Mutating a minibinder against a DUF2442 protein

The target is a DUF2442 domain-containing protein from Rhodospirillales.

Target sequence: MIYGRDPRPIPKVEAVEAGPGYVLHVQWQDGGAIRVDLSGWIGFHDIVELRDPAVFSKPEVGEYGGSVRWNGDEDLGIDTVHLELIASQQTDFTARELVEWQDRMKLSNREAADLLGVAPSTWGLYKAGGTIPTAVRIACRAFERDNTLFEAHYKPTRRSGRPPKAA

Starting binder sequence: MEKEKKDLKLIESLLRHAKTNIRNEDLALDFINLYYDYALVILKNSDEEIKKEMEKLFKKAIKEIKEKHKK

In silico complex, binder last:
């Protein structure tokens, strides 16, 4: 199953440029932009033609703005829905977003620390604005998407910090 | 009408990319399922003829993906 944002109108590309490596900078017709690194997509799907920097460096707006394509070939391209999904998983995870994630998951500080395999003091540093490791960011997003994954790793505390009347 | 036909063309483009640039059949079908949810929202108020065409596009894409990955 692919987890993403709620379905919405298909985003349409206004302009696209290649950046360093396999990065694209995409401007949307309705405003806004994304930066996306396609190295994983190219490598995982073995898209041989795009490994060539001379090809990758010349992206084009695809049919009806619904894709980015290369060499005028719609079959050598990526649709905007897929592009946004990749980009959304590459964004940083702020301390505020971590706190919001913890609240949505209904985890105490101890439960969150135990789930992520870190000390409670380390979890506290993340929430206070310390650098959040990539593995922690990925795991937080994965636990929210996959109930079985969460259940397999969740270690409830004795609820000593939770008021009985709130529940 | 004209917007809905453009939306069908965009949906067709999504389906094309699932068929051509996704290495794994199960992942390609997962993208098809995602795109179907987009199509249902986008075409919610469309004519029955447009919705019928959308359904035909999805059936064709699923069939083509399964054929591609049998071999």

All structures and outcomes here are computed, not measured, with each effect judged by comparing predicted interfaces.

Would leucine in place of Lys9 and Ile22, asparagine in place of Leu10 and glutamate in place of Leu27 be a step backward for this binder? Yes, predicted binding worsens greatly. Positions 9 and 10 still rest on the target's Tyr64, and Asn10 hydrogen-bonds to target Lys12, but position 27 leaves target Ile2, and hydrogen bonds to target Glu74 and Asp75 disappear. Making two nonpolar contact residues polar may contribute. The starting design stays.

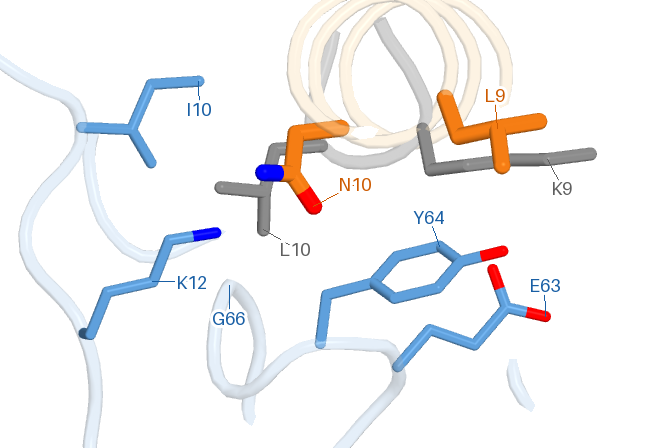
Asparagine in place of Leu10 and leucine in place of Lys9 near target Lys12 and Tyr64, with old side chains gray, new ones orange and target residues blue. In every panel, a dashed line is a polar contact in that particular model; only those that persist from model to model count as bonds in the text.

Do valine in place of Ile11, isoleucine in place of Leu34 and serine in place of Asp37 and Ile42 leave binding unchanged? No, predicted binding goes up. Ile34 settles against the target's Tyr3 and Leu85, where leucine made only glancing contacts. Ser42 keeps the contact with target Ile10 and adds a hydrogen bond to its backbone. Ser37 stays on target Pro7, and Val11 grazes target Ile10. Closer packing and the new bond may both help, though neither is tested alone. All four mutations carry forward as the best design so far.

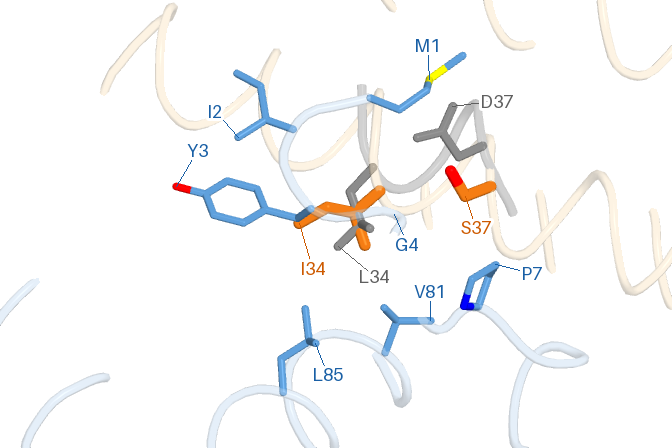
Isoleucine in place of Leu34 and serine in place of Asp37, near target Tyr3, Pro7 and Leu85.

Does serine in place of Ile22 leave the binder's affinity intact? Yes, predicted affinity is about the same. This loop isoleucine only brushes the target's His45, so little seems lost when serine makes no lasting contact. The mutation is not kept.

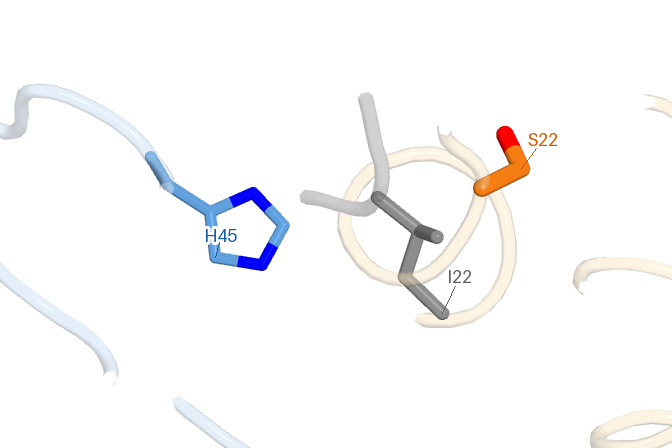
Serine in place of Ile22, near target His45.

May I ask whether leucine in place of Ile22, asparagine in place of Asp30, tyrosine in place of Phe31 and glutamate in place of Tyr38 are bad news? Yes, modelled binding weakens. Tyr31 gains a hydrogen bond to the target's His82 and Glu38 a salt bridge to its Arg5, but position 38 loses target Ile10 and Pro11. The lost ring packing may outweigh the polar gains, and the set is dropped.

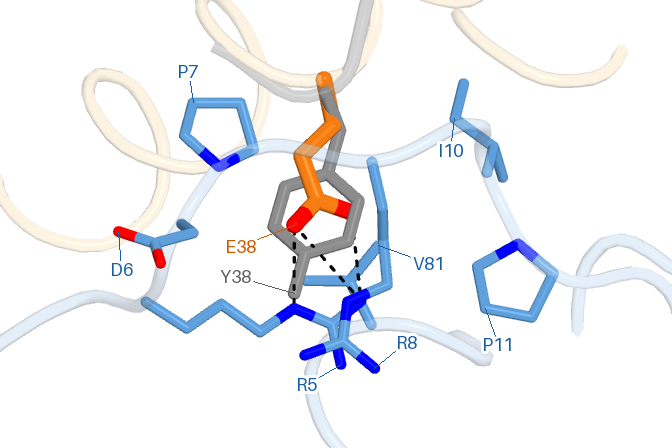
Glutamate in place of Tyr38, near target Arg5, Pro7, Ile10 and Pro11.

With tyrosine in place of Lys9 and Ala39, phenylalanine in place of Leu10 and methionine in place of Tyr36, would the complex be more or less stable? Far less stable, by prediction. The binder cannot be placed reliably, so its new contacts are unknown. Crowding by the added rings around the target's Ile10 and Tyr64 is only a guess. None is kept.

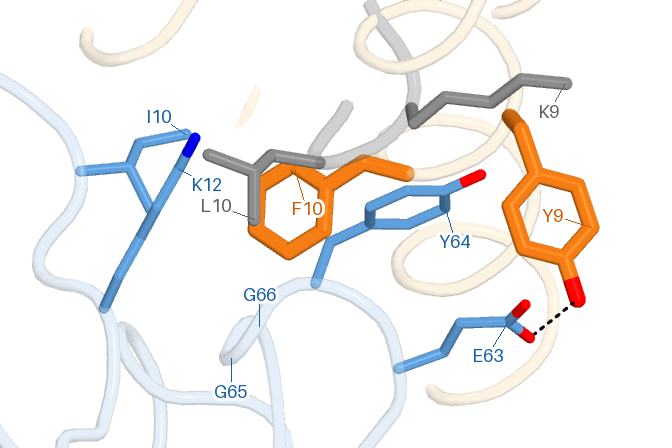
Phenylalanine in place of Leu10 and tyrosine in place of Lys9, near target Ile10, Lys12 and Tyr64.

Would asparagine in place of Leu10, aspartate in place of Asn21, glutamine in place of Asp30 and alanine in place of Ile34 set the binder back? Yes, predicted binding falls sharply, leaving no dependable arrangement to inspect. The mutations remove nonpolar side chains that lie against the target's Ile10, Tyr64 and Leu85, and put a charge where Asn21 bonds to the backbone of target Gly77. Any of these could matter, and all are discarded.

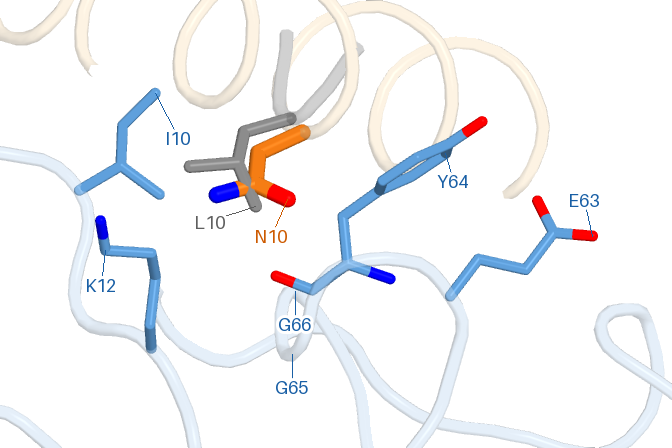
Asparagine in place of Leu10, laid onto the earlier design's pose near target Ile10, Lys12 and Tyr64.

Does arginine in place of His17 leave binding unchanged? No, computed binding goes down. The histidine, in the first helix, nestles against the target's Ser67, Glu74 and the strand from Gly77 to Asp79. Arginine adds backbone hydrogen bonds and a salt bridge to target Glu74, but loses Ser67, while the binder's Arg16 and Thr20 lose packing. The compact ring probably fits better, and it stays.

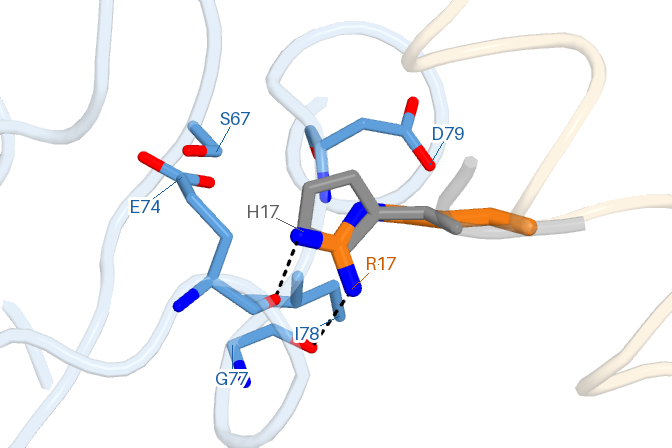
Arginine in place of His17, near target Ser67, Glu74 and Gly77 to Asp79.

Does valine in place of Tyr38 leave affinity intact? No, predicted affinity drops. From the second helix, tyrosine spans the target's Pro7, Arg8, Ile10, Pro11 and Val81. Valine keeps Ile10 and Val81 and picks up Pro9, but seems too small to cover this proline-rich target loop. Tyr38 remains.

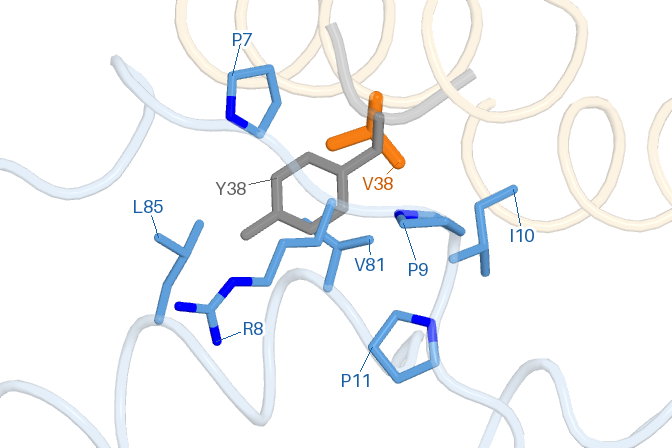
Valine in place of Tyr38, near target Pro7 to Pro11 and Val81.

Are phenylalanine in place of Leu10, leucine in place of Asn21, threonine in place of Ile22 and methionine in place of Arg23 bad news, if I may ask? Yes, very bad news for predicted binding. Position 10 loses the target's Ile10, and positions 21 and 23 lose hydrogen bonds to the backbone of target Gly77 and Phe44, which nonpolar side chains cannot supply. Position 22 still skims target His45. The blame cannot be apportioned, and the set is dropped.

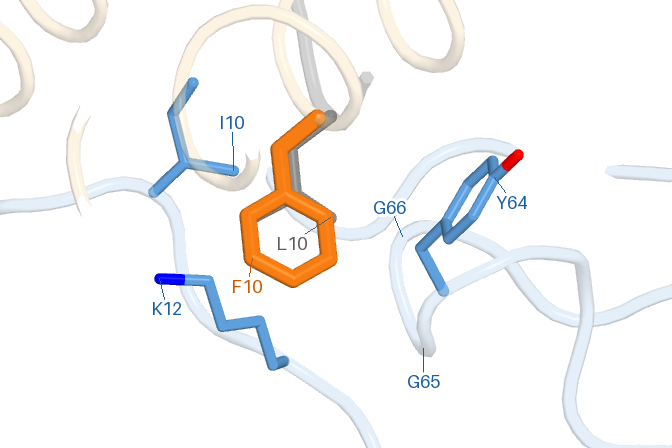
Phenylalanine in place of Leu10, near target Ile10, Lys12 and Tyr64.

With tyrosine in place of Arg23, glutamine in place of Asp30, leucine in place of Phe31 and glutamate in place of Tyr36, would the complex gain or lose stability? It is predicted to be about equally stable. Position 23 trades its bond to the target's Phe44 for one from its own backbone to target His45. Leucine apparently covers target His82 adequately, and positions 30 and 36 make little or no contact. The best design so far stands.

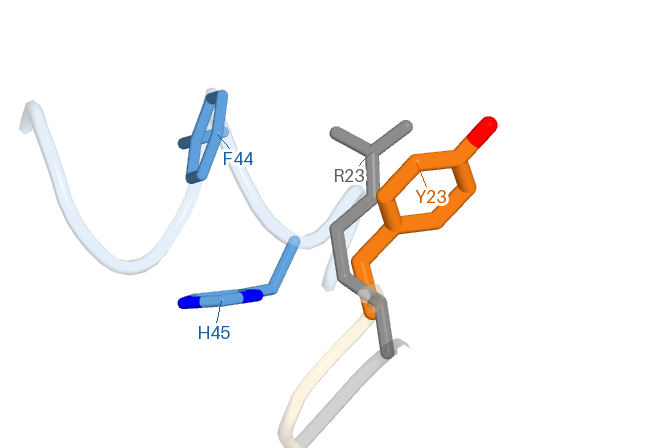
Tyrosine in place of Arg23, near target Phe44 and His45.

Would threonine in place of Ile22, methionine in place of Phe31, valine in place of Tyr35 and aspartate in place of Tyr36 be a step backward? Yes, predicted binding worsens. Met31 adds contacts with the target's Val81 and Leu85, but Val35, short and lacking a hydroxyl, gives up the hydrogen bond to target Asp79 and the packing on Val81. That loss is a plausible cause, though not isolated. None carries forward.

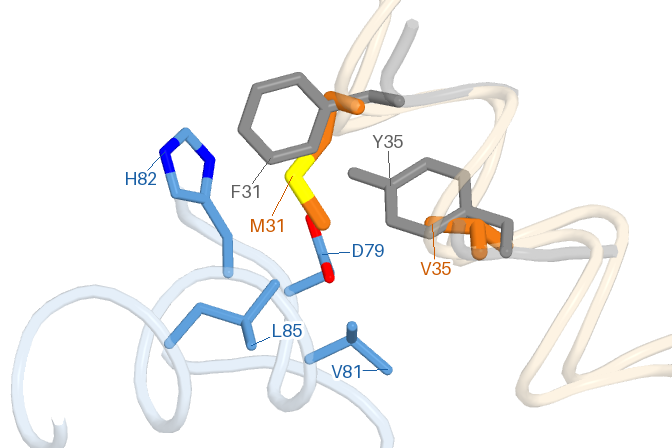
Methionine in place of Phe31 and valine in place of Tyr35, near target Asp79, Val81, His82 and Leu85.

Does histidine in place of Arg23 leave binding unchanged? Yes, predicted binding hardly moves. Histidine loses the hydrogen bond to the backbone of target Phe44 and only grazes target His45, suggesting that this loop contact is dispensable. Arg23 stays.

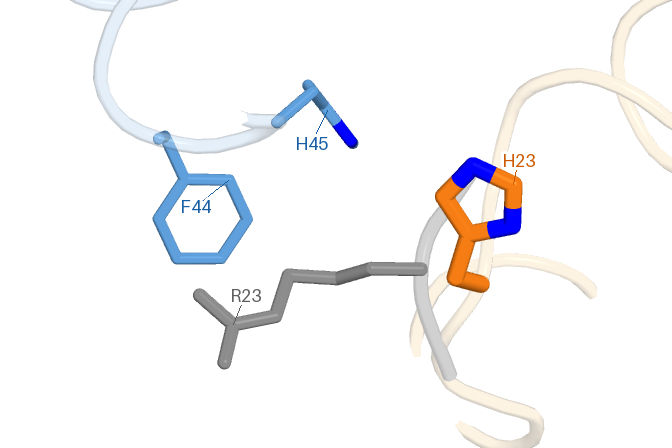
Histidine in place of Arg23, near target Phe44 and His45.

Does isoleucine in place of Ser13 leave affinity as it is? No, predicted affinity actually increases. Serine, in the first helix, scarcely reaches the target's Gly66 and Glu74, whereas isoleucine lies against its Glu63, Tyr64 and Gly66. The larger side chain probably fills spare room beside this target loop. Elsewhere, the binder's Tyr38 gains a hydrogen bond to target Glu84. Ile13 joins the best design so far.

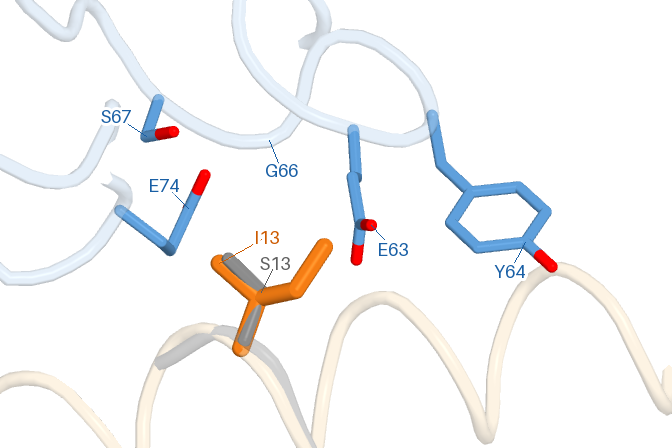
Isoleucine in place of Ser13, near target Glu63, Tyr64 and Gly66.

May I ask whether tryptophan in place of Lys9, glutamate in place of Arg16 and Tyr38, and isoleucine in place of Arg23 spell bad news? Yes, predicted binding is far weaker, with no trustworthy placement of the binder. Arg16 forms a salt bridge with the target's Asp75 beside its Glu74, so glutamate there may be repelled. Losing the Tyr38 ring probably adds to the cost. The set is discarded.

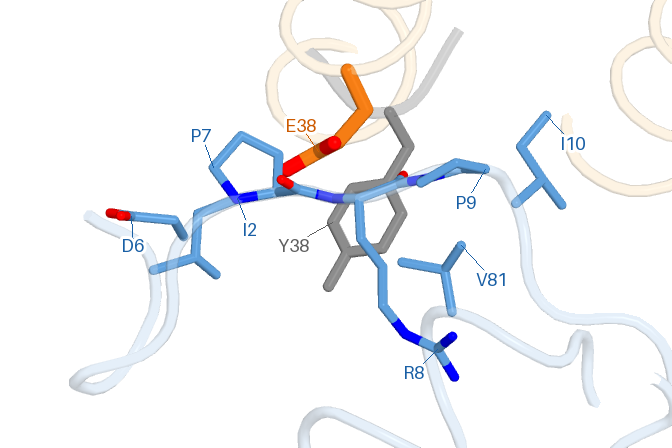
Glutamate in place of Tyr38, laid onto the earlier design's pose near target Pro7, Ile10 and Val81.

With isoleucine in place of Leu15, lysine in place of Arg23, glutamate in place of Ser37 and serine in place of Asp47, would the complex be more or less stable? About equally stable, as modelled. Positions 15 and 47 have no lasting target contact, Glu37 still meets target Pro7, and losing the bond from position 23 to target Phe44 again appears to cost little. None is adopted.

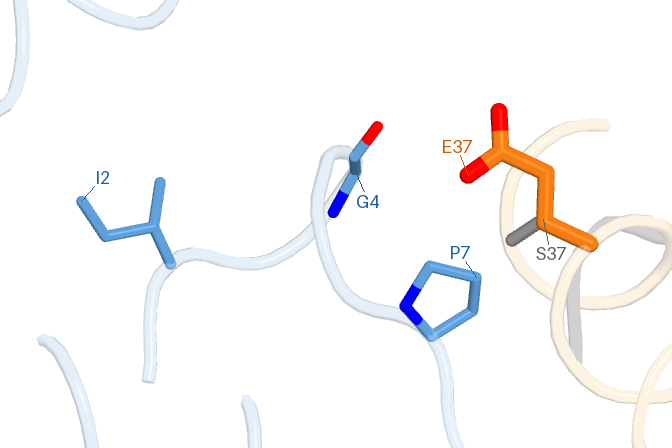
Glutamate in place of Ser37, near target Ile2, Gly4 and Pro7.

Would isoleucine in place of Leu10, glutamine in place of Ile13, leucine in place of Phe31 and lysine in place of Ser37 be a step backward? No, predicted binding more or less stands still. Position 10 keeps the target's Lys12 and Tyr64 while exchanging its Ile10 for Gly66. Gln13 replaces packing with a hydrogen bond to the backbone of target Glu63, which may compensate. Leu31 and Lys37 retain target His82 and Pro7, respectively. These mutations are not kept.

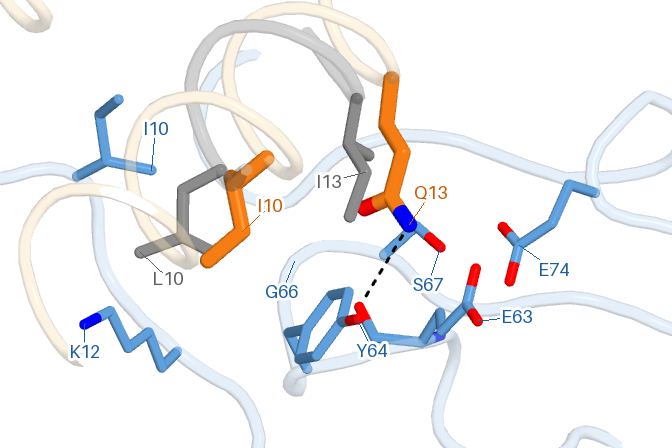
Isoleucine in place of Leu10 and glutamine in place of Ile13, near target Lys12, Glu63, Tyr64 and Gly66.

The best design overall carries Val11, Ile13, Ile34, Ser37 and Ser42, and is predicted to bind far better than the start, with a confidently modelled interface.

Final sequence: MEKEKKDLKLVEILLRHAKTNIRNEDLALDFINIYYSYALVSLKNSDEEIKKEMEKLFKKAIKEIKEKHKK

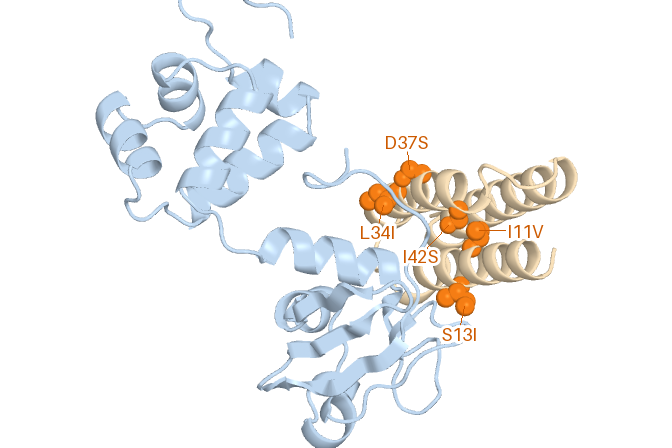
The final complex, with the target pale blue, the binder pale orange and side chains that differ from the start as orange spheres.

What does this target want from a binder? In the first helix, the predictions favor histidine at 17 against the target's Gly77 to Asp79 strand, and a side chain at 13 that reaches the loop around target Glu63, such as isoleucine or perhaps glutamine. In the second, they favor a broad tyrosine at 38 across target Pro7 to Pro11. Less certainly, since the evidence comes from grouped mutations, they favor leucine or isoleucine at 10, arginine at 16, isoleucine at 34, and hydrogen bonds from Asn21, Tyr35 and Ser42.

Binder positions 22, 23, 31 and 37 tolerate some variety. The predictions argue against arginine at 17 and valine at 38, and more tentatively against asparagine or phenylalanine at 10, valine at 35 and glutamate at 16 or 38. They favor preserving close packing at 17 and 38 over trading it for a salt bridge.